# Antibody variants against an antibiotic biosynthesis monooxygenase

Our surface is a patch on an antibiotic biosynthesis monooxygenase from Alphaproteobacteria. It runs from helices bearing arginines and a phenylalanine, across a loop of small residues, to an exposed strand edge. An antibody Fv covers it. Every structure and binding outcome we discuss comes from computation, with nothing measured at the bench.

The target: MTAIGIIATLRVQPGKEEAFEGVFAELAAAVNANEAGNSFYKLFRTEAAGVYKVMECYDNEAAVEAHRASEHFRSLGAKLGPCLAGAPEIEKLTGA

The starting antibody: VH: EVQLVQSGAEVKKPGSSVKVSCKASGYTFIDSVISWVRQAPGQGLEWMGEIFILIGPTYYAQKFQGRVTITADESTSTAYMELSSLRSEDTAVYYCARPDMLEQYVDYWGQGTLVTVSS VL: NFMLTQPHSVSESPGKTVTISCTRSSGSIRSNDLQWYQQRPGSAPTTVIYRGSNRFSGVPDRFSGSIDSSSNSASLTISGLKTEDEADYYCQSKDSILSVHVFGGGTKLTVL

This is the structural model for those sequences.
């Protein structure tokens, strides 16, 4: 099966960076512990203040759907929302 | 089966407000985004804004900032778009839509709600 | 903020091929952010192409989408034109800085 890559760009309100990173660390830990079909889930800072990239890799489409439907994504995603300055930008990639 | 069912047509006077509803069924409402798009007679599509149901923020086109309010009620699986200070140029069909954040497409549209603003 | 510019109308005969352009005024056009919608009179729009070149479910393979980075534009190509293809077509993308979506002005396709 072809791997699925996701790059998300998250823009965080000034002053909310530490709270955002803390909640994301919990989310990443939950993904790593509970999603057998995920091989990579990490947050990266960019050169632009408050702008982050999330890099994700899944075994297949079903693994992506399991992530999107997970309780840890729903609950921790809701805590990320108040930190955001703009809509999440999502890019889906197909493994080579 | 996913459906987005909108409230009925409305006739409004200039200076008033309108609130259009969009009831979702057939899927988990909290996991979705609802966008609002309008189309004036004989004109193109115009994005107004969207609400991320789970995470809560709303985003509006600059043109409508200050006049539009998009909300949702999880208990009824219904999104709302309220446009205030209506003018004749706000006469349009108003659509709700469900974009997929990952795939970027809209997979479902509401049937549209005609709002007519006339004195 | 940016604009997406489409020709106002195009026409072509049944069986022929038509291409509808969509040019982005500022910022790079990216396939991941580029969609095409079809709208028949009196109906809500429907998705035709998403993320630059992917056909939505049920869309015939005679519809295709492409990106040309050098002209900062996207194209919707319809081969083997049928009278049922007569509709308005809109491209759509997003402005990542303002967190908003932008539609092109729309193109009326007439199949003569």
């Amino acid at each position: 099966m072809t791997a699925i890559g996701i790059i998300a760009t998250l823009r965080v309100q000034p002053g909310k960076e530490e709270a955002f990173e803390g909640v994301f660390a919990e989310l990443a830990a939950a993904v790593n512990a509970n999603e057998a079909g995920n091989s990579f889930y990490k947050l990266f800072r960019t050169e632009a203040a408050g702008v982050y990239k999330v890099m994700e890799c899944y075994d297949n489409e079903a693994a992506v759907e399991a992530h999107r439907a997970s309780e840890h994504f729903r609950s921790l995603g809701a805590k990320l929302g108040p930190c955001l300055a703009g809509a999440p930008e999502i890019e889906k990639l197909t493994g080579a | 089966e996913v459906q987005l069912v909108q409230s009925g047509a409305e006739v409004k006077k200039p200076g008033s407000s309108v609130k259009v509803s969009c009831k979702a069924s057939g899927y988990t409402f909290i996991d979705s985004v609802i966008s609002w798009v309008r189309q004036a007679p004989g004109q193109g599509l115009e994005w107004m804004g969207e609400i991320f149901i789970l995470i809560g923020p709303t985003y509006y086109a600059q043109k409508f900032q200050g006049r539009v309010t998009i909300t949702a009620d999880e208990s009824t699986s219904t999104a709302y778009m309220e446009l205030s200070s209506l003018r004749s140029e706000d006469t349009a069909v108003y659509y709700c839509a469900r974009p997929d954040m990952l795939e970027q497409y809209v997979d479902y549209w509401g049937q549209g709600t005609l709002v007519t603003v006339s004195s | 903020n940016f604009m997406l510019t489409q020709p106002h109308s195009v026409s072509e005969s049944p069986g022929k091929t038509v291409t509808i352009s969509c040019t982005r005024s500022s910022g790079s056009i990216r396939s991941n952010d580029l969609q095409w919608y079809q709208q028949r009179p009196g109906s809500a729009p429907t998705t035709v192409i998403y993320r630059g070149s992917n056909r939505f479910s049920g869309v015939p393979d005679r519809f295709s989408g492409s990106i040309d980075s050098s002209s900062n534009s996207a194209s919707l190509t319809i081969s083997g034109l049928k009278t049922e293809d007569e509709a308005d077509y809109y491209c759509q993308s997003k402005d990542s800085i303002l967190s908003v979506h932008v539609f092109g002005g729309g193109t009326k396709l007439t199949v003569l």

Numbering is sequential along each chain, and antibody residues are labelled heavy or light. We compare each design with the reference, the best one so far, beginning with the starting antibody.

## 1. Heavy Met101Phe and Leu102Asp

We begin in CDR-H3, where heavy Met101 rests on target Pro88 and Ile90, and heavy Leu102 on target Ile6, Arg68 and Lys92. Mutating both brings a large predicted loss. No reliable pose emerges, so we can only suspect that aspartate is costly to bury or phenylalanine too bulky.

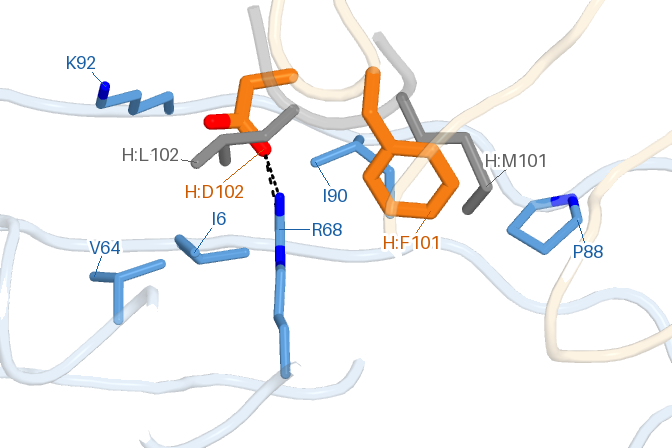
Heavy Met101Phe and Leu102Asp near target Ile6, Arg68, Pro88 and Ile90, with old side chains gray, new ones orange and target residues blue. Each close-up shows one of several predicted models, with close polar atoms joined by dashes; some don't hold up in repeat predictions, and the text doesn't count them.

## 2. Heavy Ile55Phe and Pro99Ala

Heavy Ile55, in CDR-H2, lies against target Gly81, while heavy Pro99, in CDR-H3, makes no lasting contact. This design is predicted to bind more tightly and becomes the reference. Heavy Phe55 covers target Gly77, Gly81 and Pro88, and a flat ring plausibly suits the space that glycines leave on a helix. Heavy Ala99 stays off the target but may contribute through loop shape.

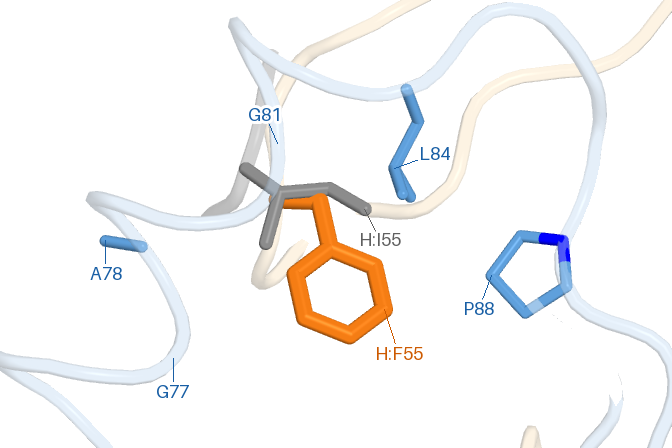
Heavy Ile55Phe with target Gly77, Gly81 and Pro88.

## 3. Heavy Leu102Phe and light Asn32Ser

Heavy Leu102 now sits against target Ile6, Arg68 and Ile90, and light Asn32, in CDR-L1, grazes target Ile90 and Glu91. The result is expected to be a weaker binder. The ring trades target Ile90 for Phe73, and the serine has no steady partner. Either change could be responsible.

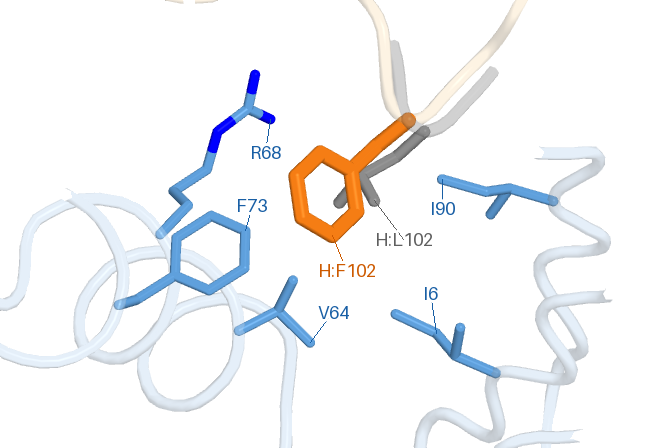
Heavy Leu102Phe among target Ile6, Arg68, Phe73 and Ile90.

## 4. Heavy Phe52Trp and Phe55Tyr

Back in CDR-H2, heavy Phe52 meets target Ala87 and Pro88, and heavy Phe55 covers target Gly77, Gly81 and Pro88. We get a predicted gain and carry both mutations forward. The new rings keep the same partners, so the contacts do not explain the improvement.

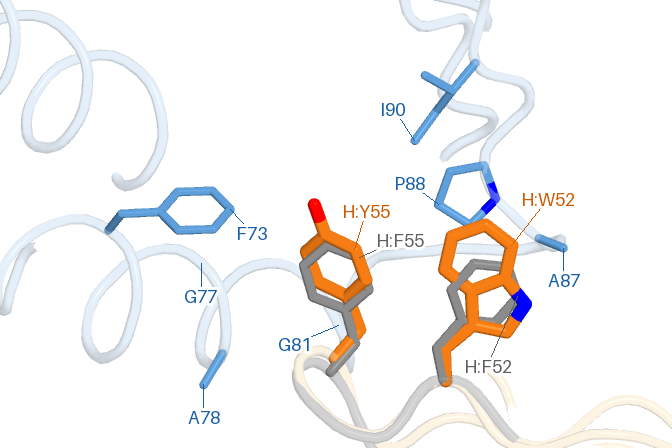
Heavy Phe52Trp and Phe55Tyr beside target Gly77, Gly81, Ala87 and Pro88.

## 5. Heavy Leu54Arg and Tyr55Phe

Heavy Leu54 leans on target Phe73 and Arg74, and heavy Tyr55 on target Gly77, Gly81 and Pro88. The pair yields a predicted gain and a new reference. Heavy Arg54 lies along target Arg68 and Phe73 and hydrogen-bonds to the former's backbone, while heavy Phe55 meets target Phe73, Gly77 and Pro88. Target Arg74 switches its salt bridge from heavy Asp31 to heavy Glu74 in the framework. The hydrogen bond, impossible for a leucine side chain, may help, though we cannot separate the mutations.

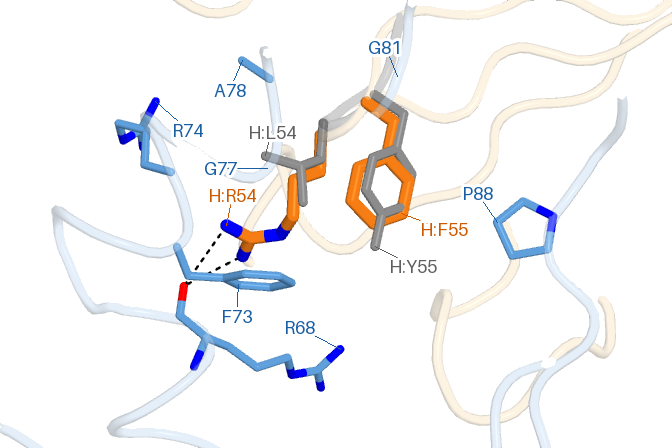
Heavy Leu54Arg and Tyr55Phe with target Arg68, Phe73, Gly77 and Pro88.

## 6. Heavy Pro57Thr

Heavy Pro57, further along CDR-H2, touches target Gly81. With threonine there, the antibody is expected to be a stronger binder, and we adopt it as the reference. The contact persists, while heavy Phe55 moves from target Phe73 to Leu84. Perhaps removing proline's backbone constraint lets the loop settle better.

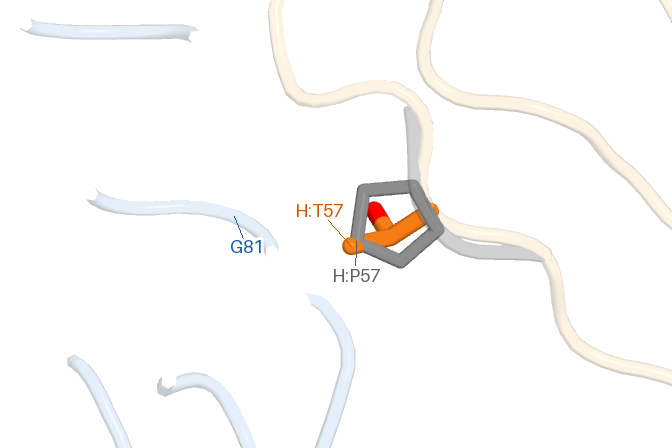
Heavy Pro57Thr beside target Gly81.

## 7. Heavy Phe55Thr and Gln104Trp

Heavy Phe55 covers target Gly77, Leu84 and Pro88, while heavy Gln104, in CDR-H3, only brushes target Pro88, Glu89 and Ile90. This design is predicted to bind far more weakly. It takes a different pose, with threonine at target Ala78 and Lys79 and tryptophan over target Gly81 and the following loop. Losing one ring and adding another elsewhere may undo the original fit.

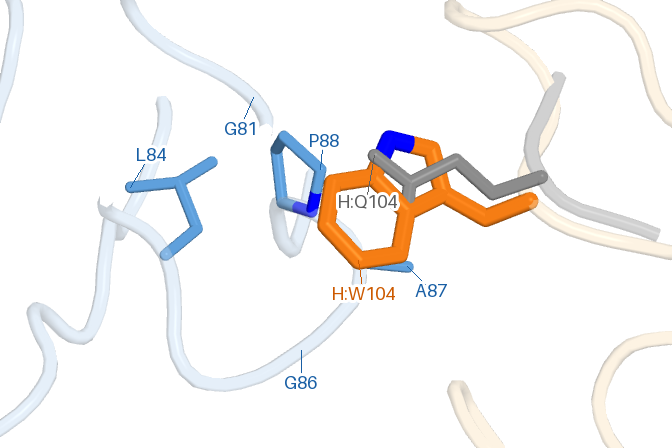
Heavy Gln104Trp near target Gly81, Leu84 and Pro88, with the old binder laid onto the new pose.

## 8. Heavy Arg54Met and Gln104Trp

Heavy Arg54 has its backbone bond to target Arg68 and lies against target Phe73, and heavy Gln104 skims the strand edge. The predicted loss is large. Methionine touches target Phe73 and Arg74 without that bond, tryptophan finds no stable contact, and the heavy Glu74 salt bridge disappears. Both lost polar contacts and added bulk could matter.

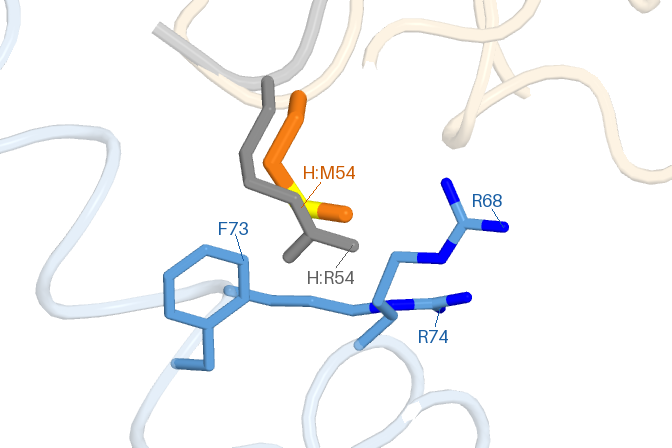
Heavy Arg54Met with target Arg68, Phe73 and Arg74.

## 9. Light Arg30Thr

Over in CDR-L1, light Arg30 just reaches target Glu89. Predicted binding is essentially unchanged, so the reference stays. Threonine makes no lasting contact, and light Ser96 loses its hydrogen bond to target Glu89. This arginine appears to contribute little.

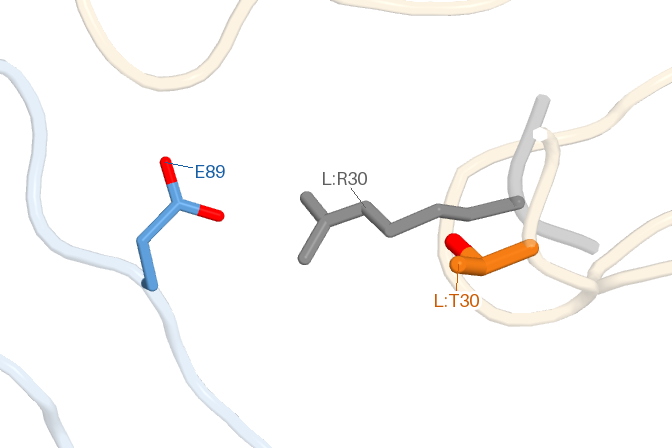
Light Arg30Thr near target Glu89.

## 10. Heavy Arg54Lys and light Ser96Gly

Heavy Arg54 engages target Arg68 and Phe73, and light Ser96, in CDR-L3, hydrogen-bonds to target Glu89. We see a predicted loss. Lysine keeps the backbone bond but no longer lies along target Arg68, glycine's backbone bonds to target Arg11, and heavy Phe55 leaves target Leu84 and Pro88. Positive charge alone may not replace arginine, though glycine could also loosen its loop.

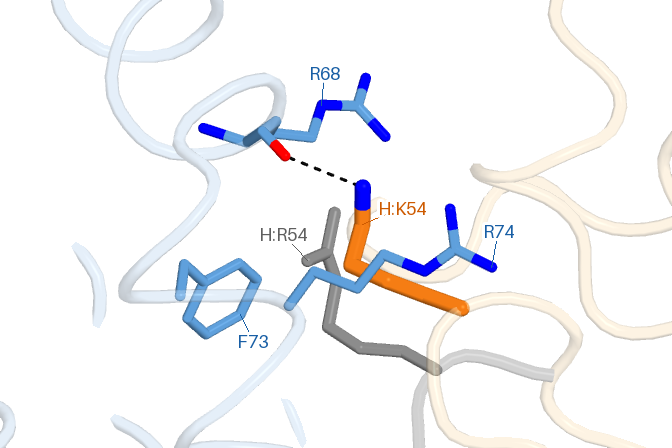
Heavy Arg54Lys with target Arg68, Phe73 and Arg74.

## 11. Heavy Glu50His

Heavy Glu50, at the base of CDR-H2, makes only glancing contact with target Ala87. The mutant is predicted to bind more weakly. Histidine is just as marginal, and heavy Arg54 loses its packing against target Arg68. That packing also disappears in design 9 without penalty, so the contacts leave this result unexplained.

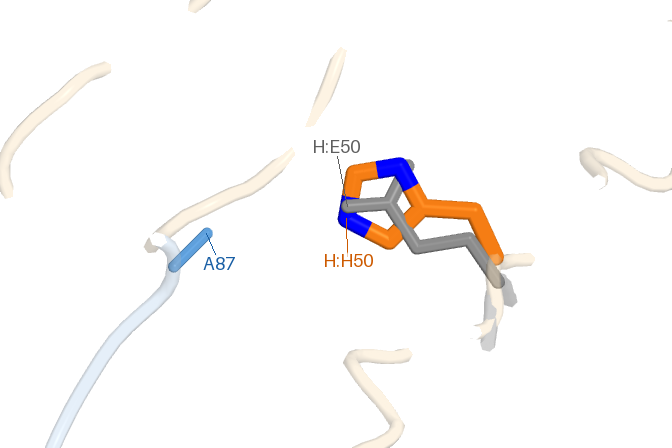
Heavy Glu50His near target Ala87.

## 12. Heavy Leu102Phe and Gln104Tyr

Heavy Leu102 nestles among target Ile6, Arg68 and Ile90, and heavy Gln104 brushes the strand edge. Predicted binding holds about level, and we keep the reference. Phenylalanine meets target Arg68 and Phe73, while tyrosine bonds to the backbone of target Pro88 and covers target Glu89 and Ile90. These additions may offset the leucine's lost contacts.

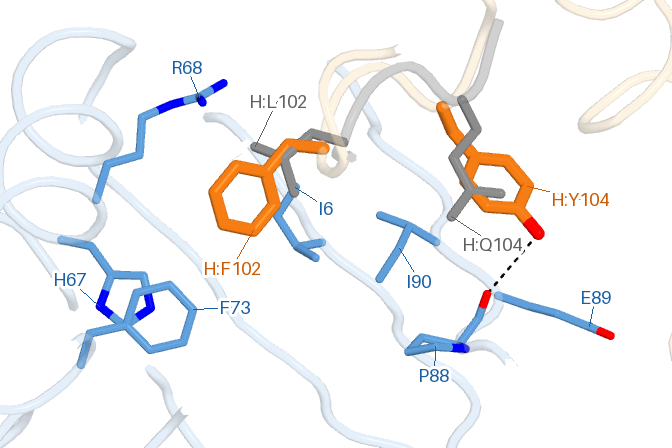
Heavy Leu102Phe and Gln104Tyr with target Arg68, Phe73, Pro88, Glu89 and Ile90.

## 13. Heavy Arg54Ser and Asp100Gly

Both original residues hold target Arg68, heavy Arg54 by its backbone and heavy Asp100, in CDR-H3, through a salt bridge. This variant is expected to be a much weaker binder. Serine scarcely reaches the helix, and glycine has no side chain to pair with. Releasing both holds together is the likely cause.

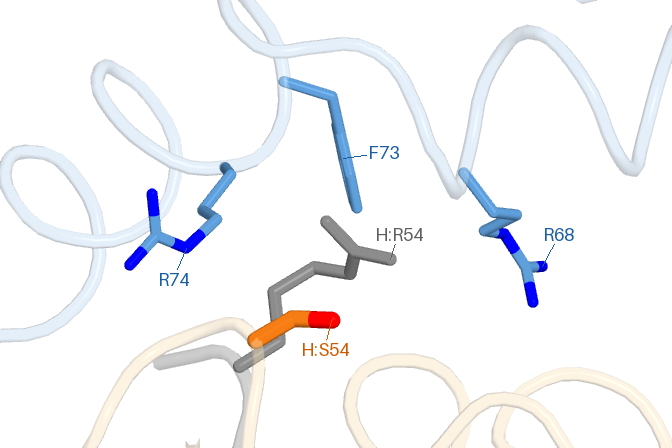
Heavy Arg54Ser with target Arg68, Phe73 and Arg74.

## 14. Heavy Phe55Tyr and Leu102Lys

Heavy Phe55 rests on target Gly77, Leu84 and Pro88, and heavy Leu102 on target Ile6, Arg68 and Ile90. A large predicted loss follows, with no dependable pose to inspect. Since design 4 accommodates the tyrosine, suspicion falls on lysine, which would put positive charge beside an arginine and hydrophobic side chains.

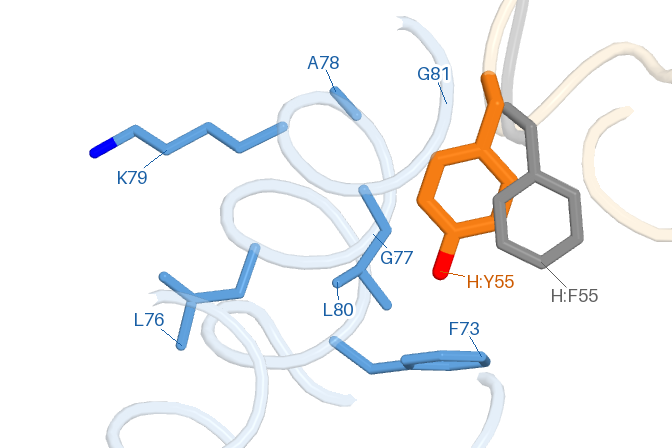
Heavy Phe55Tyr near target Phe73, Gly77 and Gly81, with the variant laid onto the earlier design's pose.

## 15. Heavy Arg54Lys and light Ser96Ala

We return to heavy Arg54, on target Arg68 and Phe73, and light Ser96, bonded to target Glu89. The design is predicted to bind more weakly. Lysine retains the backbone bond and target Phe73, alanine touches target Glu89 without bonding, and heavy Phe55 loses target Leu84. Arginine's broad, flat end may fit better, but the serine may count too.

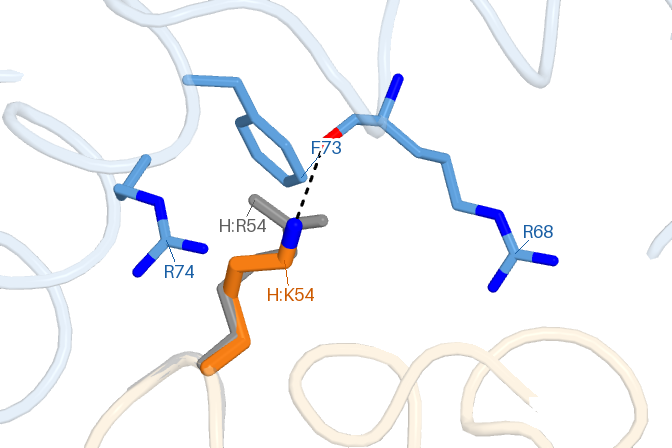
Heavy Arg54Lys beside target Arg68, Phe73 and Arg74.

## 16. Heavy Arg54Glu and Tyr59Trp

Both original CDR-H2 residues hydrogen-bond to backbone, heavy Arg54 at target Arg68 and heavy Tyr59 at target Gly86 and Ala87. The outcome is a large predicted loss. Glutamate forms a salt bridge with target Arg68, and tryptophan bonds to the backbone of target Leu84 and Ala85. However, the pose shifts, and heavy Ile30 and Asp31 lose their packing on target Arg74 and Arg68. The new pairings apparently cannot repay that disruption.

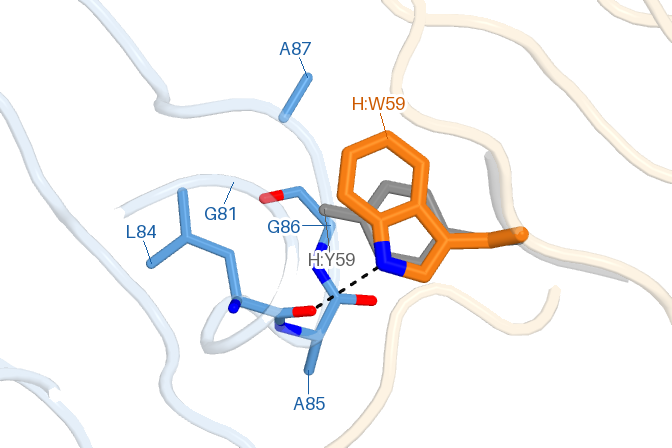
Heavy Tyr59Trp near target Leu84, Ala85, Gly86 and Ala87, with the old binder laid onto the new pose.

## What this surface asks of a binder

Design 6 is the best overall and is predicted to bind far more tightly than the start. It carries heavy Phe52Trp, Leu54Arg, Ile55Phe, Pro57Thr and Pro99Ala.

Its sequence: VH: EVQLVQSGAEVKKPGSSVKVSCKASGYTFIDSVISWVRQAPGQGLEWMGEIWIRFGTTYYAQKFQGRVTITADESTSTAYMELSSLRSEDTAVYYCARADMLEQYVDYWGQGTLVTVSS VL: NFMLTQPHSVSESPGKTVTISCTRSSGSIRSNDLQWYQQRPGSAPTTVIYRGSNRFSGVPDRFSGSIDSSSNSASLTISGLKTEDEADYYCQSKDSILSVHVFGGGTKLTVL

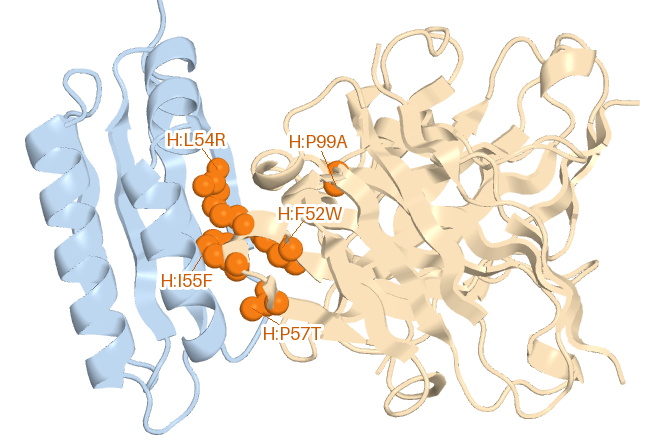
The whole final complex, with the target pale blue, the binder pale orange and side chains that differ from the start as orange spheres.

The predictions favor an interface led by the heavy chain. They place aromatic rings at heavy 52, 55 and 59, over the target's helical glycines and adjoining loop, with threonine preferred to proline at heavy 57. Around target Arg68, they favor arginine at heavy 54 to reach the backbone, aspartate at heavy 100 to pair with the charge, and leucine at heavy 102 to meet the neighboring isoleucines. Light Ser96 and Ser99 add hydrogen bonds at the edge.

Most mutations come in pairs, so individual preferences remain inferences. With that caution, the predictions argue against charge at heavy 102, tryptophan at heavy 104, histidine at heavy 50, a small side chain at heavy 55, and giving up the arginine at heavy 54.